Side-chain changes in a minibinder for a four-helix bundle protein

The target was a four-helix bundle protein from Bacteroidota, or possibly one domain of it: MRKELENRLIEFSIQIFELSKVVEKDYFETYLLNQLMRSSASAALNYGEAQGAESKKDFIHKVSLVLKELRESNVNLKILAKTGSVSDQSLMEKASEESKQLVSIFYRTAQTAKKNQGN

The starting design was a minibinder of 89 residues: DEDDDDDDDDDELRAFLEDFLQAFMEQFGPSGSLGEELEAIMSKKGTKESAPRALDAAVKFAADGDDDEADEDAVVEMAVRLIRFLKRR

Predicted complex (target, then binder):
Amino acid sequence: MRKELENRLIEFSIQIFELSKVVEKDYFETYLLNQLMRSSASAALNYGEAQGAESKKDFIHKVSLVLKELRESNVNLKILAKTGSVSDQSLMEKASEESKQLVSIFYRTAQTAKKNQGN
Amino acid sequence: DEDDDDDDDDDELRAFLEDFLQAFMEQFGPSGSLGEELEAIMSKKGTKESAPRALDAAVKFAADGDDDEADEDAVVEMAVRLIRFLKRR
């Protein structure tokens, strides 16, 4: 489960990289793609660090960072999709759907961890 | 002199960013940290670099909120309008 989810975050970063190959790169598309690559990679790194968390509080913090990075990725993907600069809509839709699913997964993960912290 | 070429573009961009900030403040309120960051960015004499920072601040604001799709959609729409405005140049 945790290893599969970590791999899924890494694969999401790869999806962002592959998406970048089918984007017409003007100034703002390049900016959006750079932010996407940064945020998706940070999500994977923060979740990797969460696997070694020293406390439940540390785990909650790192998972909350993962969630924030995934939300940034999702918003940037929504913006990119509306620019009309992506030539492969299948890749655009796959990246957007994966980011939405990852946001949902990590939102629930964070909520569950917060509930268990008090007890 | 280069004032003529850059001044017209800068004035249009500045006017657009002021309207953008005003629309944002009306929708999300003056107490939002994004409004403060946008105002700080716009109060500097940033021009082309102000737009990417405003875009990034808006994205971070949407990412910081709860899962409220209406706020995300509003941020996305504002960002798209900013990009389309700048691409007309």

The site was largely helical. The binder's helix 4 lay against target Tyr27, Phe28 and Tyr31 and ran on to Arg71, Glu72 and Val75, while helix 5 crossed target Lys78, Ile79 and Lys82 and returned to Phe28. All structures and outcomes were computed rather than measured, each effect coming from a comparison of predicted interfaces.

The first design had serine in place of binder Leu55, which touched target Tyr31, and valine in place of Leu86, which touched target Phe28. It ranked worse than the starting design and was dropped. It could not be placed reliably on the target, so its contacts were unknown. Lost hydrophobic surface at either position may have been responsible.

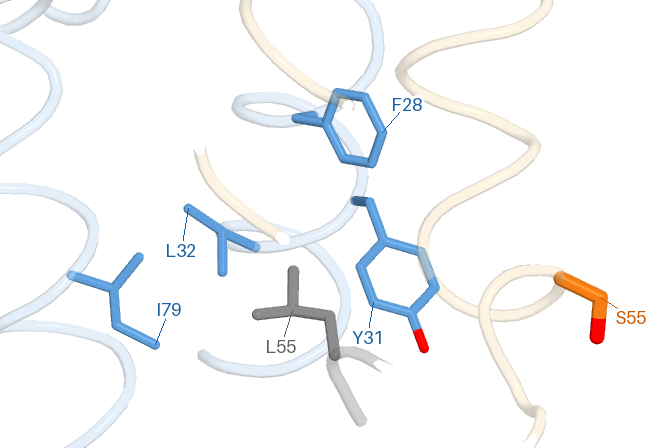
Serine in place of Leu55, overlaid on the earlier pose near target Phe28, Tyr31, Leu32 and Ile79, with the old side chain gray, the new one orange and target residues blue. The close-ups each come from a single predicted structure, whose polar contacts are dashed; the text follows the consensus of the predictions, so the two can differ.

Tyrosine was next put in place of Arg84, a helix 5 residue hydrogen-bonded to the backbone of target Lys82. Predicted affinity hardly moved, and the starting design stayed. The tyrosine found no consistent partner, which suggested that the hydrogen bond contributed little.

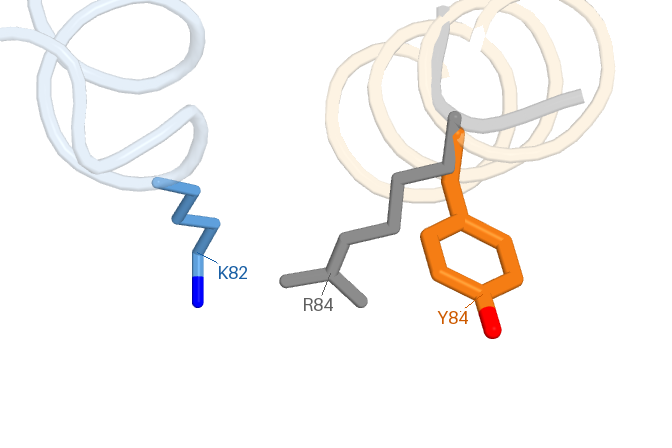
Tyrosine in place of Arg84, beside target Lys82.

Another design had leucine in place of Asp67, a binder loop residue that only grazed target Arg71 and Tyr107. It was a better predicted binder and became the best design so far. Leucine made no lasting target contact, and the binder lost the Asp64 salt bridge to Lys68, the Gly65 backbone hydrogen bond to Arg71 and the Pro52 contact with Phe28. The contacts did not explain the gain.

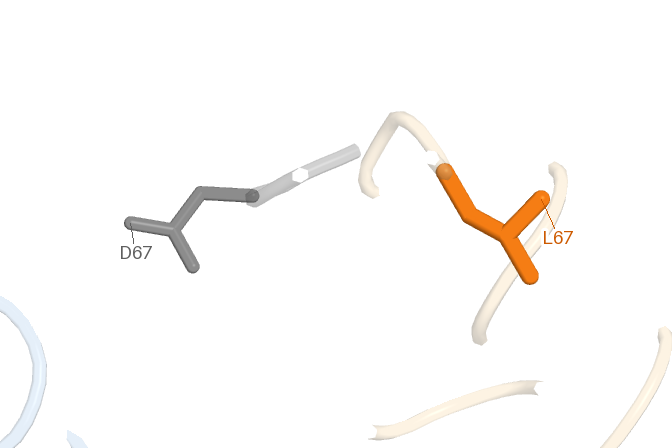
Leucine in place of Asp67, with the old binder overlaid on the new pose and no target residue near enough to draw.

In helix 5, tyrosine was tried in place of Val76, which sat against target Lys78, Ile79 and Lys82. Predicted affinity fell sharply, and valine was retained. No reliable binding arrangement emerged, perhaps because the ring was too large for the space between the helices.

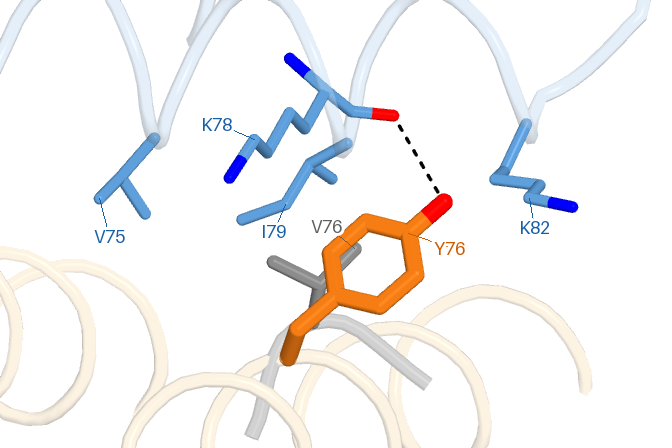
Tyrosine in place of Val76, among target Val75, Lys78, Ile79 and Lys82.

Phenylalanine in place of Val76 presented another side chain to the same target residues. This design scored far below the best so far and was discarded. Its placement was also uncertain. Since phenylalanine lacks tyrosine's hydroxyl, aromatic bulk was the likelier problem in both.

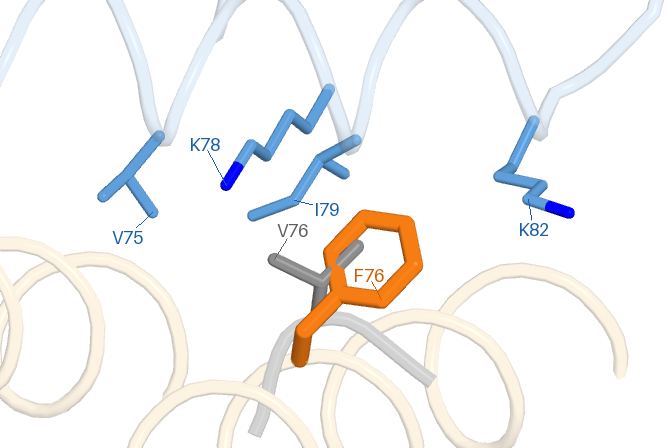
Phenylalanine in place of Val76, among target Val75, Lys78, Ile79 and Lys82.

In helix 4, alanine was put in place of Pro52, which rested against target Tyr27 and Tyr31. The modelled interface improved, and the change was kept. Alanine touched only Tyr31, but binder Lys48 now reached Tyr27 and binder Ile83 met target Thr83, while binder Lys87 left target Asp26. Alanine restores the backbone amide hydrogen that proline lacks, and may have let the helix settle more favorably.

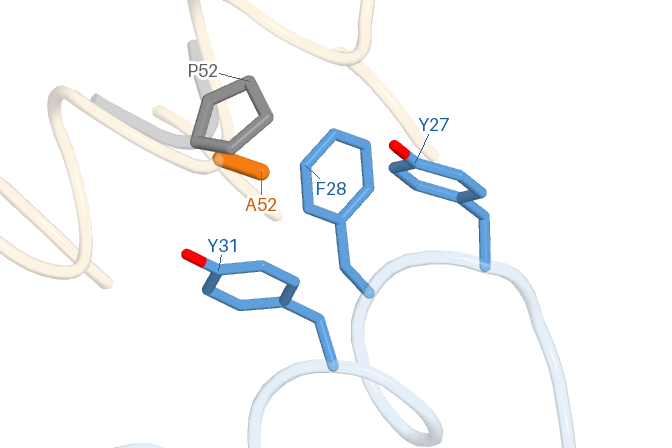
Alanine in place of Pro52, near target Tyr27, Phe28 and Tyr31.

The next design combined arginine in place of Glu49, which brushed target Tyr27 from helix 4, with alanine in place of Leu86, which met target Phe28 from helix 5. It ranked better, and both changes were carried forward. Arg49 still only brushed Tyr27, and Ala86 still touched Phe28. Binder Lys87 also reached that ring, while Ile83 lost target Thr83. A smaller residue at 86 may have allowed a closer approach, although neither change was tested alone.

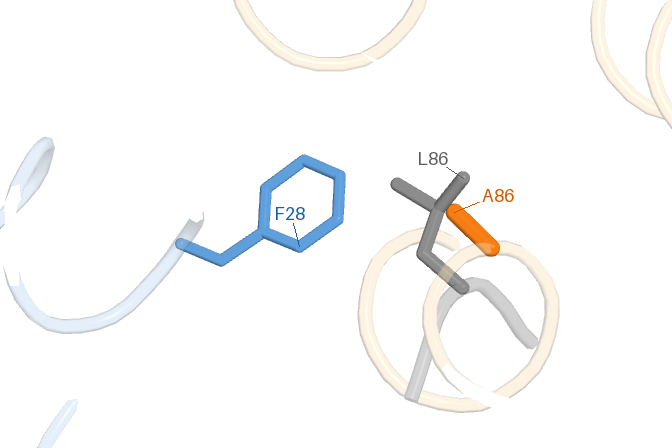
Alanine in place of Leu86, beside target Phe28.

Glutamate in place of Lys60 was then paired with leucine in place of Lys87. Binder Lys60 lay at the fringe of target Gln35 and Glu72, whereas Lys87 touched target Phe28 and formed a salt bridge with Glu29. The result was a poorer predicted binder and was set aside. Glu60 paired with target Lys68 but lay near the like charge of target Glu72, and Leu87 contacted Asp26 and Phe28 without the salt bridge. Either the repulsion or the lost charge pair could account for the decline.

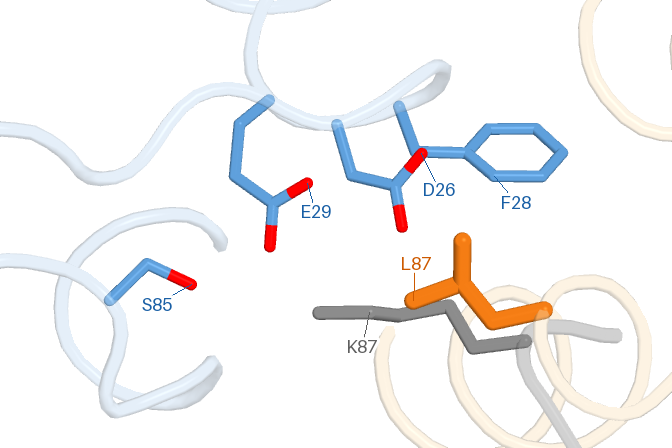
Leucine in place of Lys87, near target Asp26, Phe28, Glu29 and Ser85.

Arginine was tried in place of Lys60, the helix 4 residue skirting target Gln35 and Glu72. The ranking was essentially unchanged, so lysine stayed. Arginine made only marginal contact with target Glu72, as might be expected of a peripheral change that preserved charge.

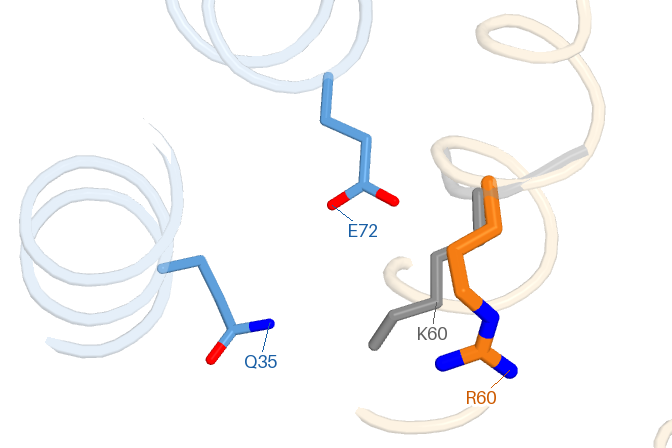
Arginine in place of Lys60, near target Gln35 and Glu72.

Valine in place of Ile83 shortened a helix 5 side chain that leaned on target Phe28. The design scored level with the best so far and was not adopted. Valine kept Phe28 and added target Thr83, which also gained a contact with binder Val80 and a backbone hydrogen bond from Lys87. Binder Val59 gained target Glu72, but Val76 lost target Ile79. The packing seemed to have shifted without net benefit.

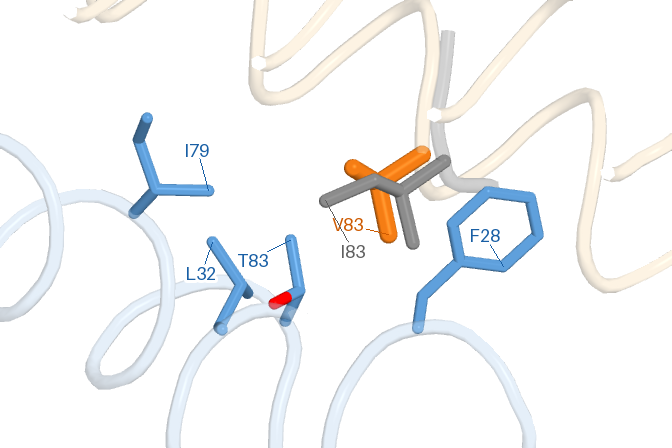
Valine in place of Ile83, among target Phe28, Leu32, Ile79 and Thr83.

Phenylalanine was put in place of binder Arg84, the hydrogen-bond donor to the backbone of target Lys82. Predicted affinity held steady, and arginine remained. The ring lay against target Thr83, and several other contacts shifted, with binder Glu77 losing its salt bridge to Lys82. As with tyrosine, the arginine's hydrogen bond appeared dispensable.

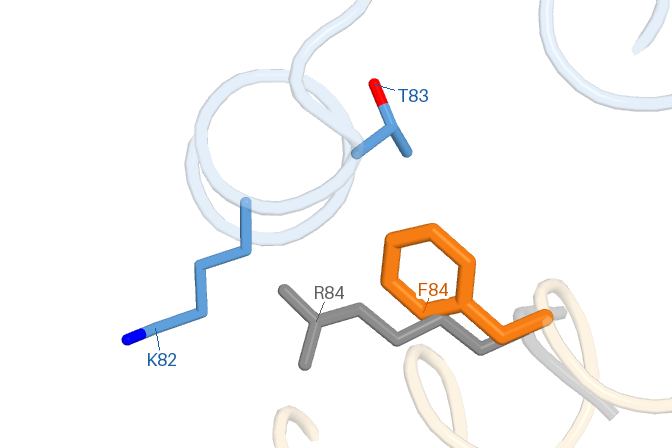
Phenylalanine in place of Arg84, beside target Lys82 and Thr83.

Three changes then came together: glutamate in place of Arg53, arginine in place of Lys60 and serine in place of Ala79. In helix 4, Arg53 had no regular target partner and Lys60 grazed target Gln35 and Glu72; in helix 5, Ala79 touched target Ile79. Predicted affinity rose, making this the best design so far. Glu53 stayed clear of the target, Arg60 grazed target Glu72 and Ser79 kept Ile79, while binder Glu72 lost target Val75. Arg60 alone had been neutral, pointing to the other changes or the combination, but the contacts offered no clear cause.

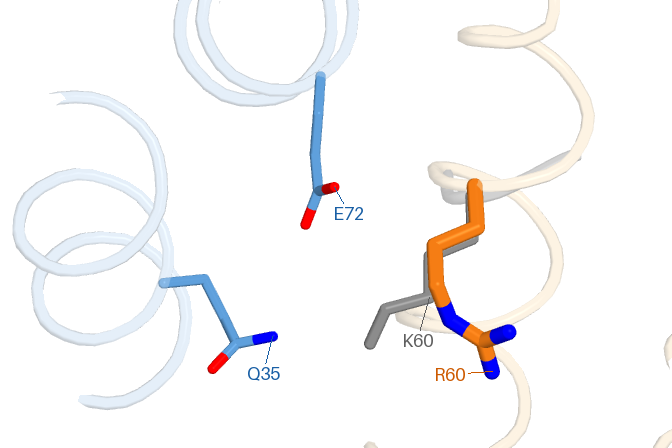
Arginine in place of Lys60, shown with target Gln35 and Glu72.

Asparagine in place of Asp73 removed a helix 5 charge that had no stable target contact. The modelled interface was neither better nor worse, and the change was left out. Asparagine just reached target Lys78, and binder Glu72 regained target Val75. The charge at 73 apparently mattered little.

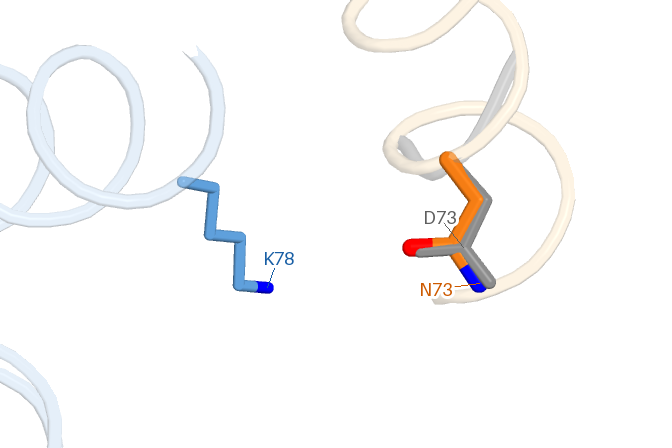
Asparagine in place of Asp73, near target Lys78.

A further design carried glutamate in place of Ser33 in helix 3, glycine in place of Asp66 in a loop, and lysine in place of Arg81 in helix 5. None of the original residues consistently touched the target. It ranked about the same and was not kept. The replacements also lay away from the interface, which probably explained the tolerance.

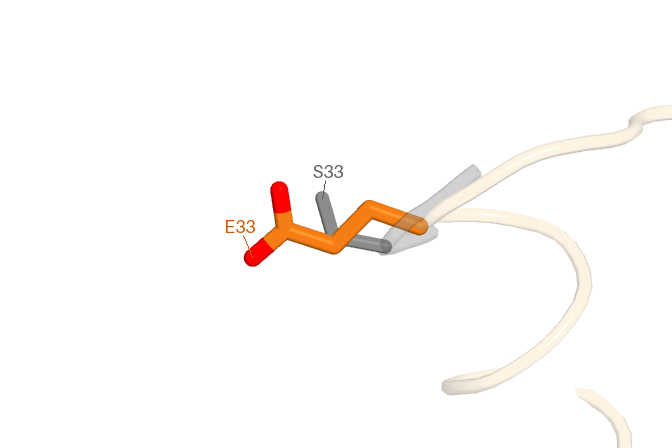
Glutamate in place of Ser33, with no target residue near enough to draw.

Glycine in place of Asp66 was also combined with alanine in place of both Asp6, in helix 1, and Asp71, in helix 5. All three aspartates lacked persistent target contacts. Predicted affinity was much as before, and they were retained. Ala6 touched target Tyr27 and binder Glu72 again met target Val75, but these additions seemed to count for little.

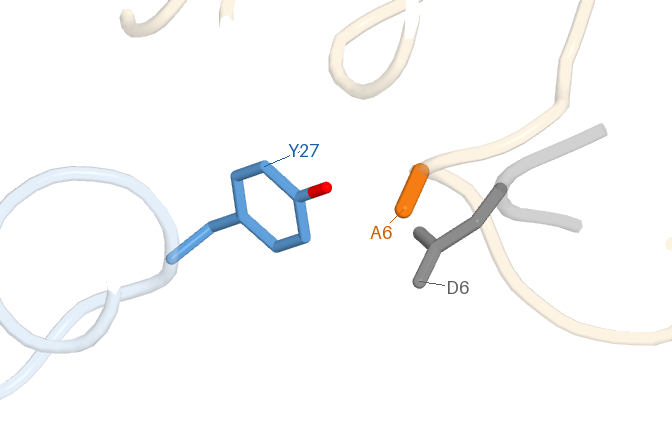
Alanine in place of Asp6, beside target Tyr27.

Alanine was tried in place of binder Val76, which nestled among target Lys78, Ile79 and Lys82. The modelled interface deteriorated, so valine stayed. Alanine still touched both lysines but no longer reached Ile79. Taken with the aromatic variants, this suggested a space suited to valine, where underfilling cost less than overfilling.

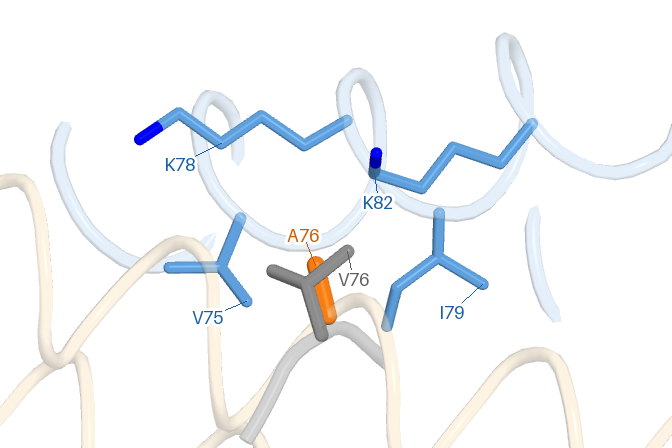
Alanine in place of Val76, among target Val75, Lys78, Ile79 and Lys82.

Another design had glutamine in place of Leu55, serine in place of Ala62 and glutamate in place of Val80. On the target, Leu55 had touched Tyr31, Ala62 had touched Val75, and Val80 had touched Ile79 and Lys82. It was a far poorer predicted binder and was rejected. No dependable complex was obtained. Polar groups are costly to bury against hydrophobic surface, a plausible cause, although the three effects could not be separated.

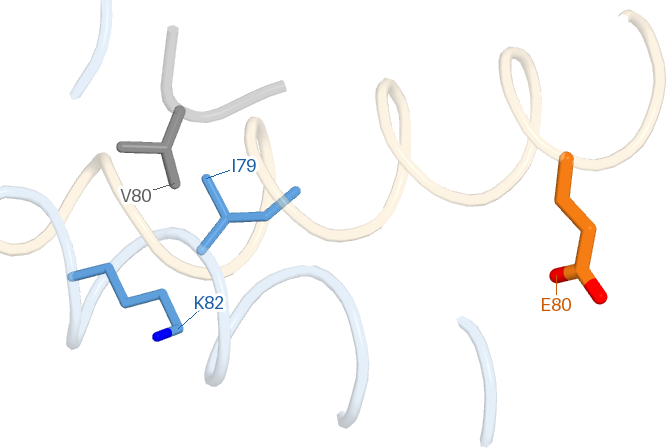
Glutamate in place of Val80, overlaid on the earlier pose near target Ile79 and Lys82.

In helix 4, lysine was put in place of Ala51, which lay against target Phe28. The design ranked far worse, and alanine was kept. Lysine still touched Phe28 and binder Leu55 gained target Leu32, but binder Lys48 and Lys87 both lost Phe28, and Asp64 lost the salt bridge it had by then regained with target Lys68. The long, charged side chain probably disturbed the close fit around the ring.

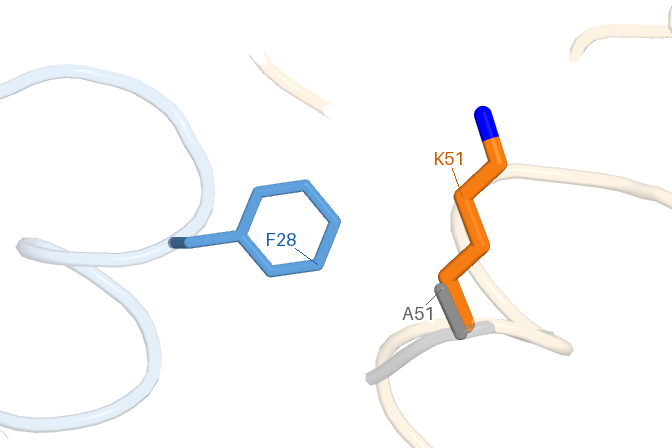
Lysine in place of Ala51, beside target Phe28.

The best design overall carried Arg49, Ala52, Glu53, Arg60, Leu67, Ser79 and Ala86. It ranked far better than the start, and its interface was predicted with confidence. Its sequence was: DEDDDDDDDDDELRAFLEDFLQAFMEQFGPSGSLGEELEAIMSKKGTKRSAAEALDAAVRFAADGDLDEADEDAVVEMSVRLIRFAKRR

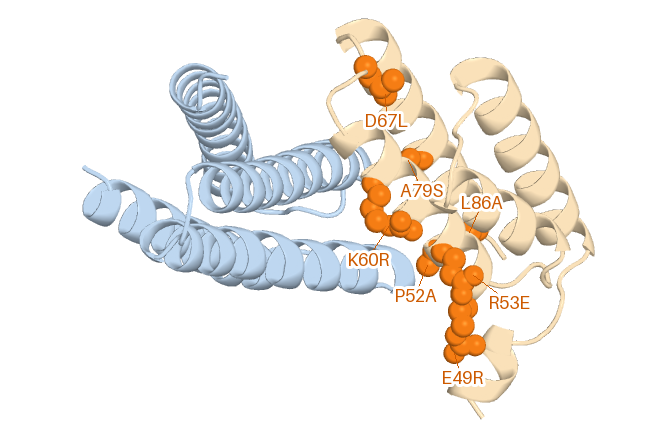
The whole final complex, with the target pale blue, the binder pale orange and the side chains that differ from the start as orange spheres.

Against this target, the predictions favored two helices presenting compact, mostly nonpolar side chains. Around target Phe28 and Tyr31, that meant alanine at binder positions 51 and 52, leucine at 55, and isoleucine or valine at 83, with alanine at 86 supported only as part of a pair. Along target Val75 and Ile79, the interface rested on binder Val59, Ala62, Val76 and Val80, with the clearest size preference at 76. Salt bridges bordered this core, joining binder Asp64, Glu72, Glu77 and Lys87 to target Lys68, Lys78, Lys82 and Glu29, respectively, though none was tested in isolation. Leucine was preferred to aspartate at loop position 67 for reasons the contacts did not reveal, while positions 73 and 84 tolerated the changes tried.

The predictions most clearly disfavored aromatic rings at 76 and lysine at 51, and to a lesser degree alanine at 76 and proline at 52. On the weaker evidence of combined changes, they also argued against polar residues at 55, 62 and 80, and against placing an acid at 60 while giving up the lysine at 87.